Nanobody mutations against a response regulator receiver protein

The target is a response regulator receiver protein from Methanomicrobiaceae, and the sequence shown may be one domain of it.

Target sequence: MSGDVERSADDPVKILIVEDDAIIAMDMEQVLNGKGYKVVGRVDRGEKALDAVEEKKPDIVLMDINIKGSLNGIDVAKMLLNDIHIKVIYVTAYSDVNMKEKAFETEPVGYLIKPVRETELIDMIRQATGGDS

Starting nanobody: QVQLVESGGGLVQAGGSLRLSCVVSGSISNRYVMGWYRQAPGKQRELVAAINAKGITAYVDSVKGRFTISKDNAKKTVYLQMNSLKPEDTADYFCNLLDFAVGTGGVWGQGTQVTVSS

Backbone model:
């Protein structure tokens, strides 16, 4: 069950990590690759996240809100909303109600508060790729 | 085969206004983001504003309330209305297209210069 993905081994679920802390990003990548997902990239800033989505065509974006560059994670998610068919899961330190409400306007499939346990991350991705929860 | 041509740059006094245009030639999908970037001398190119195919927009904090990105689908044109211009807005302005149906990297225009005199 852990690490179970719906797609075949030659077409794994593709994940883009948007995170400005290199250690957190590396840890998430190692966990996800170990569970049969394919991390197609790691970016630390908003405009590069848009570039990476266009180039790498991920199925899921793990999105920190507070990132470097011109656009924060919510701005990036707004650009991806509905027209791209990309699922966004926020992975962020922000827990306050106002920030969460702004994030939910982008219709994410999940919102995880750091520090995130491996099981929480994997369960959220499973829900996002399994269709409906 | 997709090309972007910017126009509308020029010299303007602080507090003034300019409207930049970016005309898209060639075919684009209904799954895209277009953006205006700028690059001042000696600085890195930075995103200023973006608009997706659905018309949803985003702005950097330094231009919120002063700049408006918009599009005209019939003319295949994206605009940047720049009001209350400041000397720090002086830069080369570039239009960029990311077409998510294509996925071969972004397309850039050649840029248009904006100079804001104090």
């Amino acid at each position: 069950m852990s690490g179970d993905v719906e797609r075949s081994a030659d077409d794994p679920v593709k994940i883009l990590i948007v995170e400005d802390d290199a250690i957190i990003a590396m840890d998430m990548e190692q966990v996800l690759n170990g569970k049969g997902y394919k991390v197609v990239g790691r970016v630390d800033r908003g405009e590069k996240a848009l570039d990476a989505v266009e180039e790498k065509k991920p199925d899921i974006v793990l999105m920190d809100i507070n990132i470097k560059g011109s656009l924060n994670g919510i701005d990036v998610a707004k650009m991806l909303l509905n027209d791209i068919h990309i699922k966004v899961i926020y992975v962020t330190a922000y827990s306050d109600v106002n920030m969460k409400e702004k994030a939910f306007e982008t219709e994410p499939v999940g919102y995880l508060i750091k520090p995130v346990r491996e099981t929480e991350l994997i369960d959220m991705i499973r829900q996002a790729t399994g269709g409906d929860s | 085969q997709v090309q972007l041509v910017e126009s509308g740059g020029g010299l303007v006094q602080a507090g003034g206004s300019l409207r930049l245009s970016c005309v898209v030639s060639g075919s684009i999908s209904n799954r895209y983001v277009m953006g205006w970037y700028r690059q001042a001398p000696g600085k890195q190119r930075e995103l200023v504003a973006a608009i997706n195919a659905k018309g949803i927009t985003a702005y950097v904090d330094s231009v919120k309330g002063r700049f408006t990105i918009s599009k005209d689908n019939a003319k295949k044109t994206v605009y940047l209305q720049m009001n209350s211009l400041k000397p720090e807005d002086t830069a080369d302005y570039f239009c960029n297209l990311l077409d998510f149906a294509v996925g071969t990297g972004g397309v850039w225009g050649q840029g248009t210069q904006v100079t804001v005199s104090s």

The structures and the binding outcomes described here are all computed estimates of interface quality, and no experiment stands behind them.

1. The first mutant, K54N + F100Q, was compared with the starting design, which was the current lead. Residues are numbered sequentially along each chain shown. K54, in CDR2, sat at the edge of the interface near target N82 and D83. F100, in CDR3, packed against target V53, E54, L80 and I84. Computed for K54N + F100Q: much weaker binding to the target. The lead stayed as it was. The mutant gave no placement that could be trusted, so its new contacts can't be read. Replacing a large aromatic ring with a polar amide probably suited the greasy part of this patch poorly, but the pair was not separated.

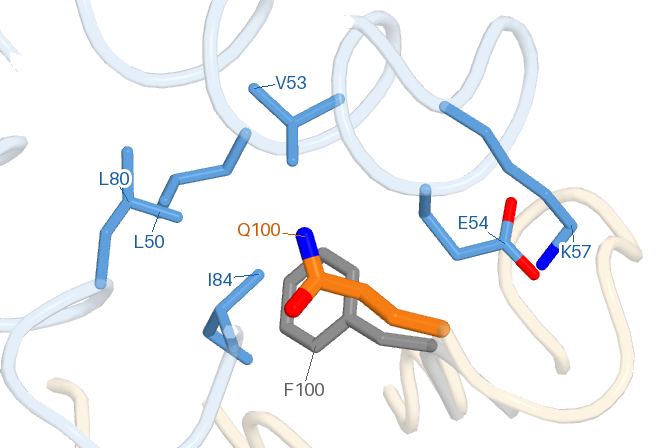
Close-up of F100Q laid onto the earlier design's pose, with the old side chain in gray, the new one in orange and target residues L50, V53, E54, K57, L80 and I84 in blue. In every panel, a dashed line is a polar contact in that particular model; the text follows the consensus of the predictions, so the two can differ.

2. The next mutant was A101S + G105Q, both in CDR3. A101 made only slight contact with target K57, while the backbone of G105 hydrogen-bonded to target E54. A101S + G105Q was predicted to make binding far weaker, and neither mutation was kept. Again the modelled complex was too uncertain to show what replaced the old contacts. Glutamine is much bulkier than glycine and may have disturbed the loop beside E54, though either mutation could be to blame.

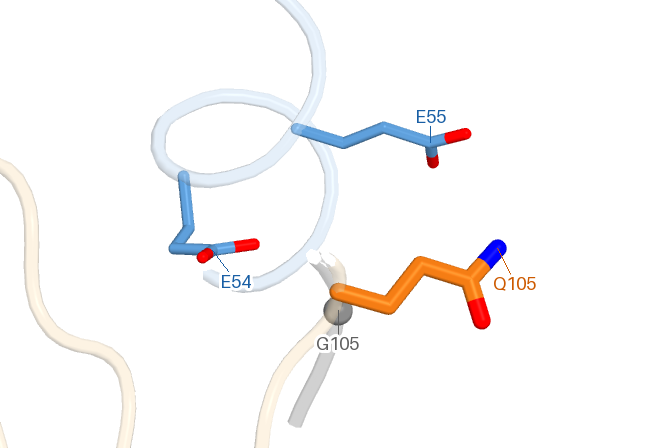
Close-up of G105Q, with target residues E54 and E55.

3. I56L + L98M + T104Q changed one CDR2 residue and two in CDR3. I56 packed on target K78, M79 and L81; L98 packed on target L50 and E54; and the backbone of T104 hydrogen-bonded to E54. After I56L + L98M + T104Q, the binder was expected to show a large loss in affinity relative to the current lead, which remained the starting design. No reliable arrangement emerged, so there are no new contacts to compare. With three mutations made together, the cause stays open.

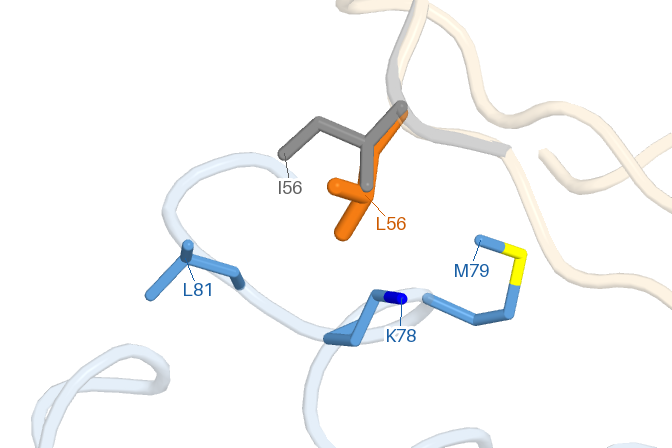
Close-up of I56L laid onto the earlier design's pose, with target residues K78, M79 and L81.

4. A58V was a single mutation in CDR2. The small A58 made only glancing contact with target L71, D75 and M79. Bottom line on A58V: improved predicted binding. V58 was carried forward into a new lead. The valine packed on L71, D75, K78 and M79, a fuller set of contacts than alanine had made. The likely reason is size: the larger nonpolar side chain covered more of this surface.

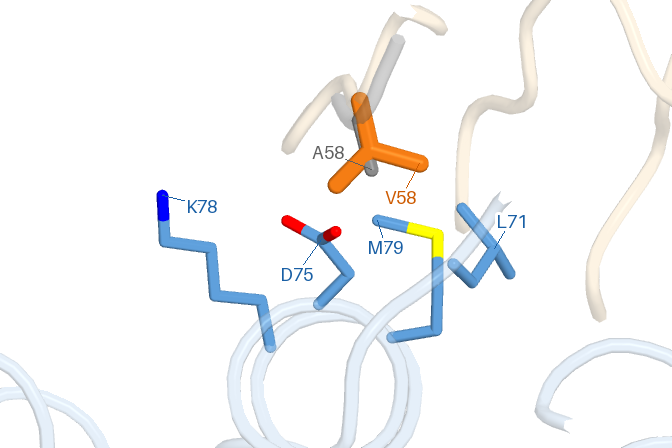
Close-up of A58V, with target residues L71, D75, K78 and M79.

5. R31L replaced a charged CDR1 residue with a nonpolar one. In the current lead, R31 packed on target D83 and H85. Here's what R31L did to this binder, by prediction: it kept affinity about the same. The lead kept R31. Leucine packed on N82 and D83, so it lost the contact with H85 but still covered part of the same loop. That remaining packing may have made up for the lost positive charge.

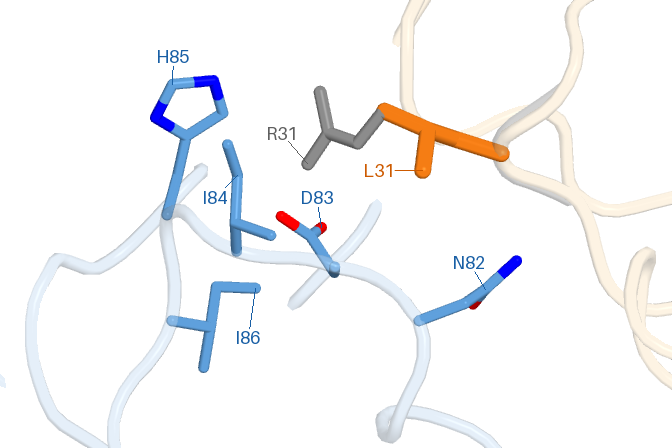
Close-up of R31L, with target residues N82, D83, I84, H85 and I86.

6. I56V + V102D paired a CDR2 mutation with one in CDR3. I56 packed on target M79 and L81, and V102 lay at the margin near target K57. Introduced into the binder, I56V + V102D gave a predicted affinity that was compromised, so the lead was unchanged. V56 packed on K78 and M79 but no longer on L81, while D102 made slight contact with E54 and K57. The shorter valine and the new negative charge near E54 are both plausible causes, and this mutant can't tell them apart.

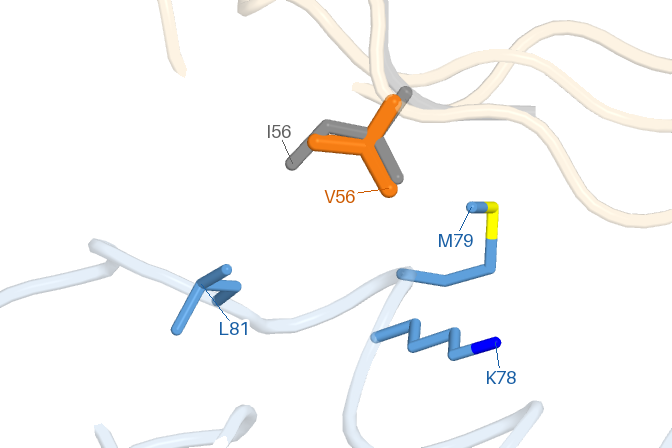
Close-up of I56V, with target residues K78, M79 and L81.

7. L98V was a single mutation in CDR3, where L98 packed on target L50 and E54. Computed for L98V: much weaker binding to the target. L98 stayed in the lead. The complex could not be modelled with confidence, so the contacts don't explain the size of the drop. One possibility is that valine's shorter side chain could not cover L50 and E54 as leucine had.

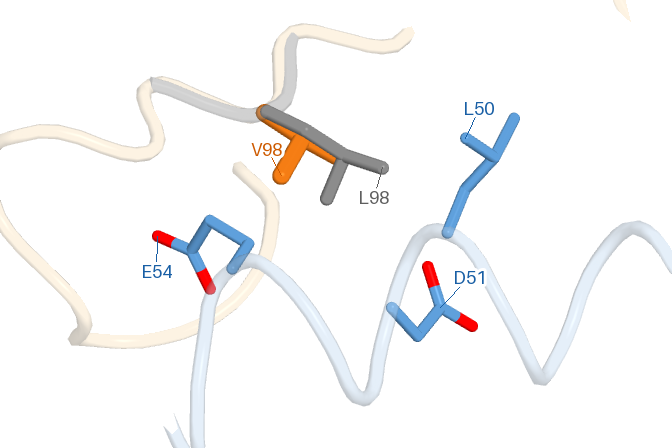
Close-up of L98V laid onto the earlier design's pose, with target residues L50, D51 and E54.

8. F100L returned to the CDR3 position from the first mutant, this time alone. In the current lead, F100 packed on target V53, E54 and L80. F100L was predicted to make binding no different, or nearly so, and the lead kept phenylalanine. L100 packed on E54 alone, a smaller footprint than before. The contacts don't fully explain why so little changed, but leucine is still a sizeable nonpolar side chain, which may be enough here.

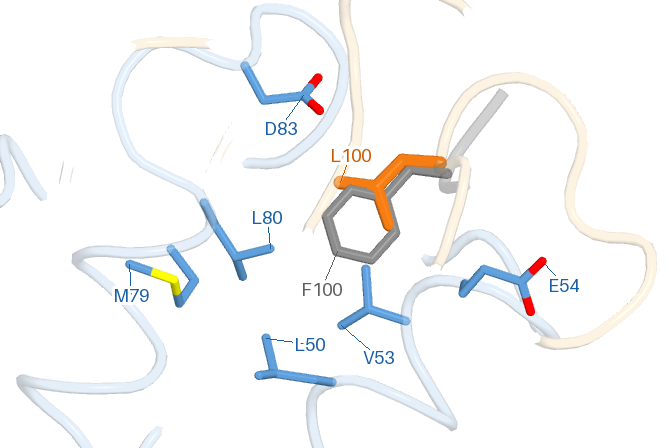
Close-up of F100L, with target residues L50, V53, E54, M79, L80 and D83.

9. V58R put a long, positively charged side chain at the CDR2 position already changed in the lead. V58 packed on target L71, D75, K78 and M79. After V58R, the binder was expected to show a large loss in affinity relative to the current lead, so V58 stayed. R58 did form a salt bridge with D75, but it also brought its charge close to the like charge of K78. It still packed on M79, while the packing of the binder's V60 on target S70 disappeared. The repulsion from K78 and the lost nonpolar cover probably outweighed the new salt bridge.

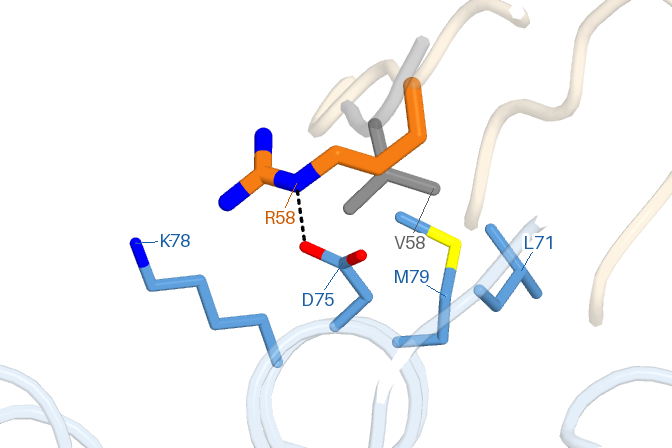
Close-up of V58R, with target residues L71, D75, K78 and M79.

10. L98K + T104S changed two CDR3 residues. L98 packed on target L50 and E54, and the backbone of T104 hydrogen-bonded to E54. Bottom line on L98K + T104S: improved predicted binding. Both mutations were carried forward alongside V58. K98 still packed on L50 and E54, and it added packing on D51 and a salt bridge to it. S104 kept the backbone hydrogen bond to E54. A positive charge beside acidic D51 is a likely source of the gain, although the two mutations were not tested separately.

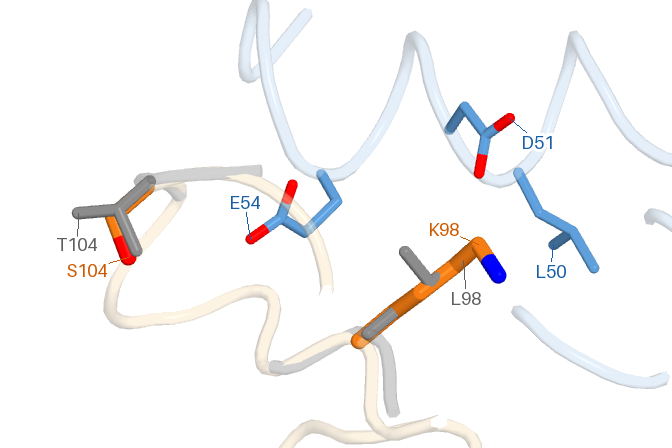
Close-up of L98K + T104S, with target residues L50, D51 and E54.

11. V58A reversed the earlier CDR2 mutation within the new lead. V58 packed on target L71, D75, K78 and M79. Here's what V58A did to this binder, by prediction: it lowered affinity. The lead therefore kept V58. A58 packed only on D75. The smaller side chain probably left the other three residues less well covered, which agrees with the gain seen when alanine was first replaced by valine.

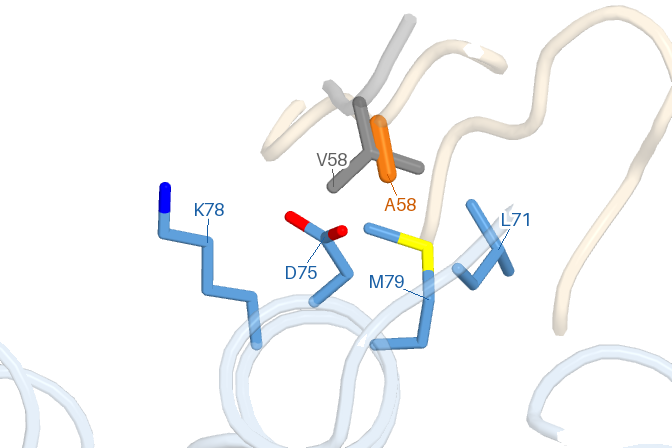
Close-up of V58A, with target residues L71, D75, K78 and M79.

12. G105H was a single CDR3 mutation. The backbone of G105 hydrogen-bonded to target E54. Introduced into the binder, G105H gave a predicted affinity that was about conserved, and the lead kept glycine for the time being. H105 made only slight contact with E54, and its backbone hydrogen bond was gone. The backbone of the binder's D99 gained one to E54, while the binder's L47 stopped packing on target E47. The new hydrogen bond may have offset the losses.

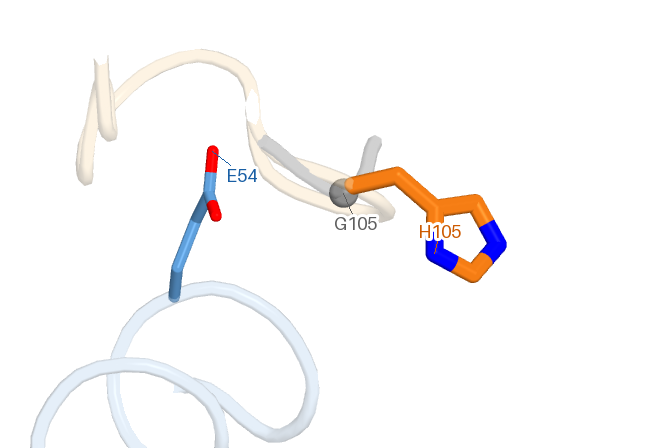
Close-up of G105H, with target residue E54.

13. F100V + G106W changed two more CDR3 residues. F100 packed on target V53, E54 and L80, and G106 made slight contact with E54. Computed for F100V + G106W: much weaker binding to the target. The lead was unchanged. With no dependable placement, the new contacts are unknown. Valine is smaller than phenylalanine and tryptophan is far bulkier than glycine, so either swap could have upset the fit.

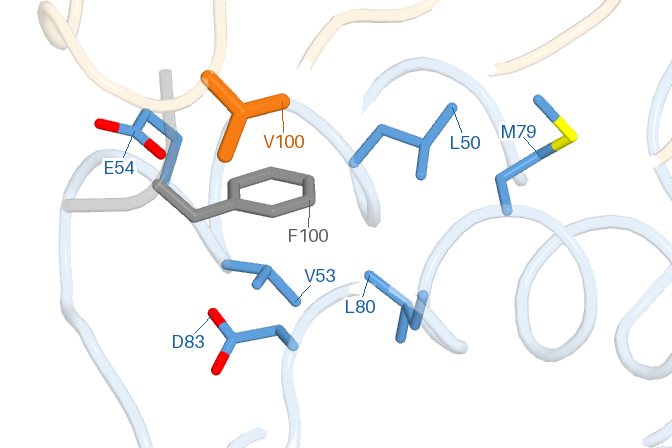
Close-up of F100V, with target residues L50, V53, E54, M79, L80 and D83.

14. A50M + L97N + G105H combined one CDR2 mutation with two in CDR3. A50 made slight contact with target M79, L97 had no lasting contact with the target, and the backbone of G105 hydrogen-bonded to E54. A50M + L97N + G105H was predicted to make binding stronger, and all three mutations joined the lead. M50 packed on target L50, L71 and M79, N97 made slight contact with E54, and H105 did the same with E54 and E55. The backbone hydrogen bond to E54 now came from D99, while the one from S104 was lost. Methionine's larger nonpolar surface is a likely contributor. G105H had made little difference alone, but the trio was never separated.

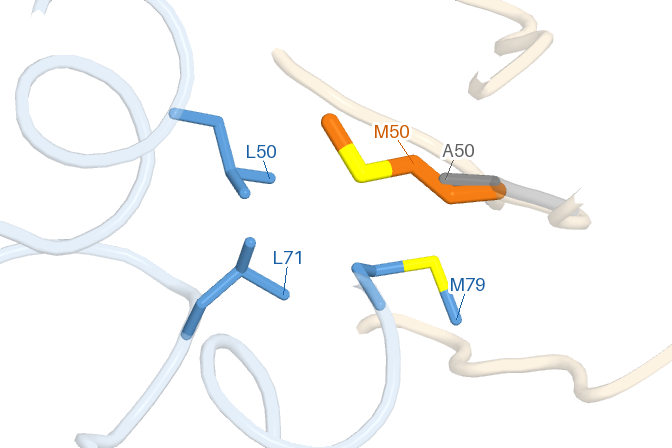
Close-up of A50M, with target residues L50, L71 and M79.

15. R31H + M50I + H105K touched all three CDRs. R31 packed on target D83 and H85 and formed a salt bridge with D83. M50 packed on target L50, L71 and M79, and H105 made slight contact with E54 and E55. After R31H + M50I + H105K, the binder was expected to show a loss in affinity relative to the current lead, which kept its own residues. The side chain of H31 hydrogen-bonded to the backbone of N82, I50 no longer packed on target L50, and K105 touched the same two glutamates only slightly. V58 also stopped packing on K78 and M79. The lost salt bridge and reduced nonpolar packing both fit the result, but their shares are unknown.

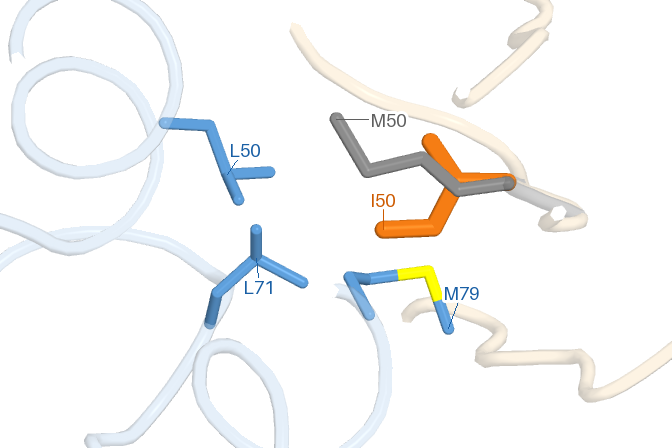
Close-up of M50I, with target residues L50, L71 and M79.

16. R31M + F100S changed one residue in CDR1 and one in CDR3. R31 packed on target D83 and H85 and formed a salt bridge with D83, while F100 packed on V53, E54 and L80. Bottom line on R31M + F100S: much poorer predicted binding. Neither mutation was kept. No trustworthy pose was found, so the new contacts can't be described. Serine is small and polar, and so a weak substitute for phenylalanine's nonpolar packing, though the loss of arginine's charge may also have mattered.

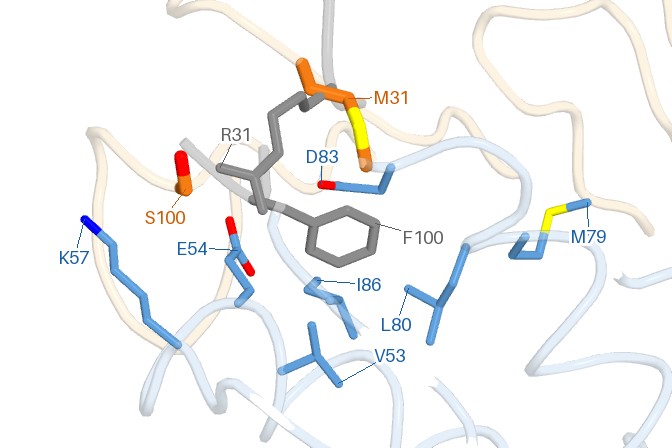
Close-up of R31M + F100S laid onto the earlier design's pose, with target residues V53, E54, K57, M79, L80, D83 and I86.

The best design overall was therefore the lead set by A50M + L97N + G105H, which also carried A58V, L98K and T104S. Its predicted binding was far stronger than that of the starting design.

Final nanobody: QVQLVESGGGLVQAGGSLRLSCVVSGSISNRYVMGWYRQAPGKQRELVAMINAKGITVYVDSVKGRFTISKDNAKKTVYLQMNSLKPEDTADYFCNNKDFAVGSHGVWGQGTQVTVSS

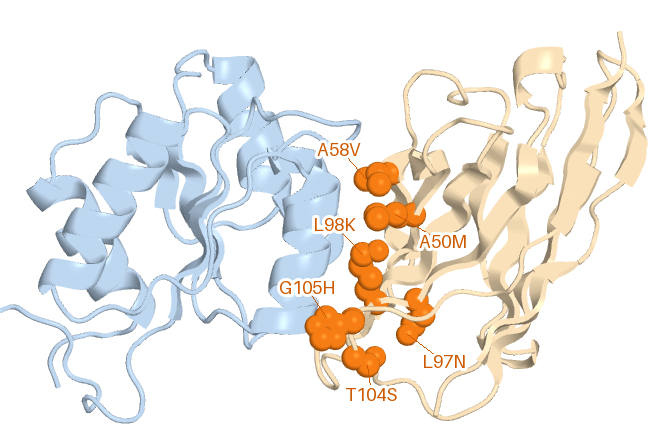
The whole final complex, with the target in pale blue, the binder in pale orange and the side chains that differ from the start as orange spheres.

What this target wants from a binder, as far as the predictions show, is nonpolar cover flanked by well-placed charge. Position 58 gave the clearest lesson: valine was favored over both alanine and arginine against L71, D75, K78 and M79, so a medium-sized nonpolar side chain fits, and a positive charge near K78 is best avoided. Position 50 seems to favor methionine over the same nonpolar area, though its mutations always came with others. At position 100, phenylalanine and leucine were about equal, while glutamine, valine and serine appeared only in mutants with large predicted losses, so a sizeable nonpolar side chain is the safer choice. Position 98 needs reach: valine alone was strongly disfavored, and lysine, introduced with T104S, could pair with acidic D51. Near D83, arginine at position 31 offers a salt bridge, yet leucine did about as well in an earlier lead, so the charge looks useful rather than essential. Isoleucine at position 56 was kept, but its replacements were never tested alone. Around E54, the CDR3 backbone supplies hydrogen bonds that can shift between residues. Histidine at 105 was tolerated there, while bulky swaps such as G105Q and G106W came only in mutants predicted to bind far worse, and call for caution.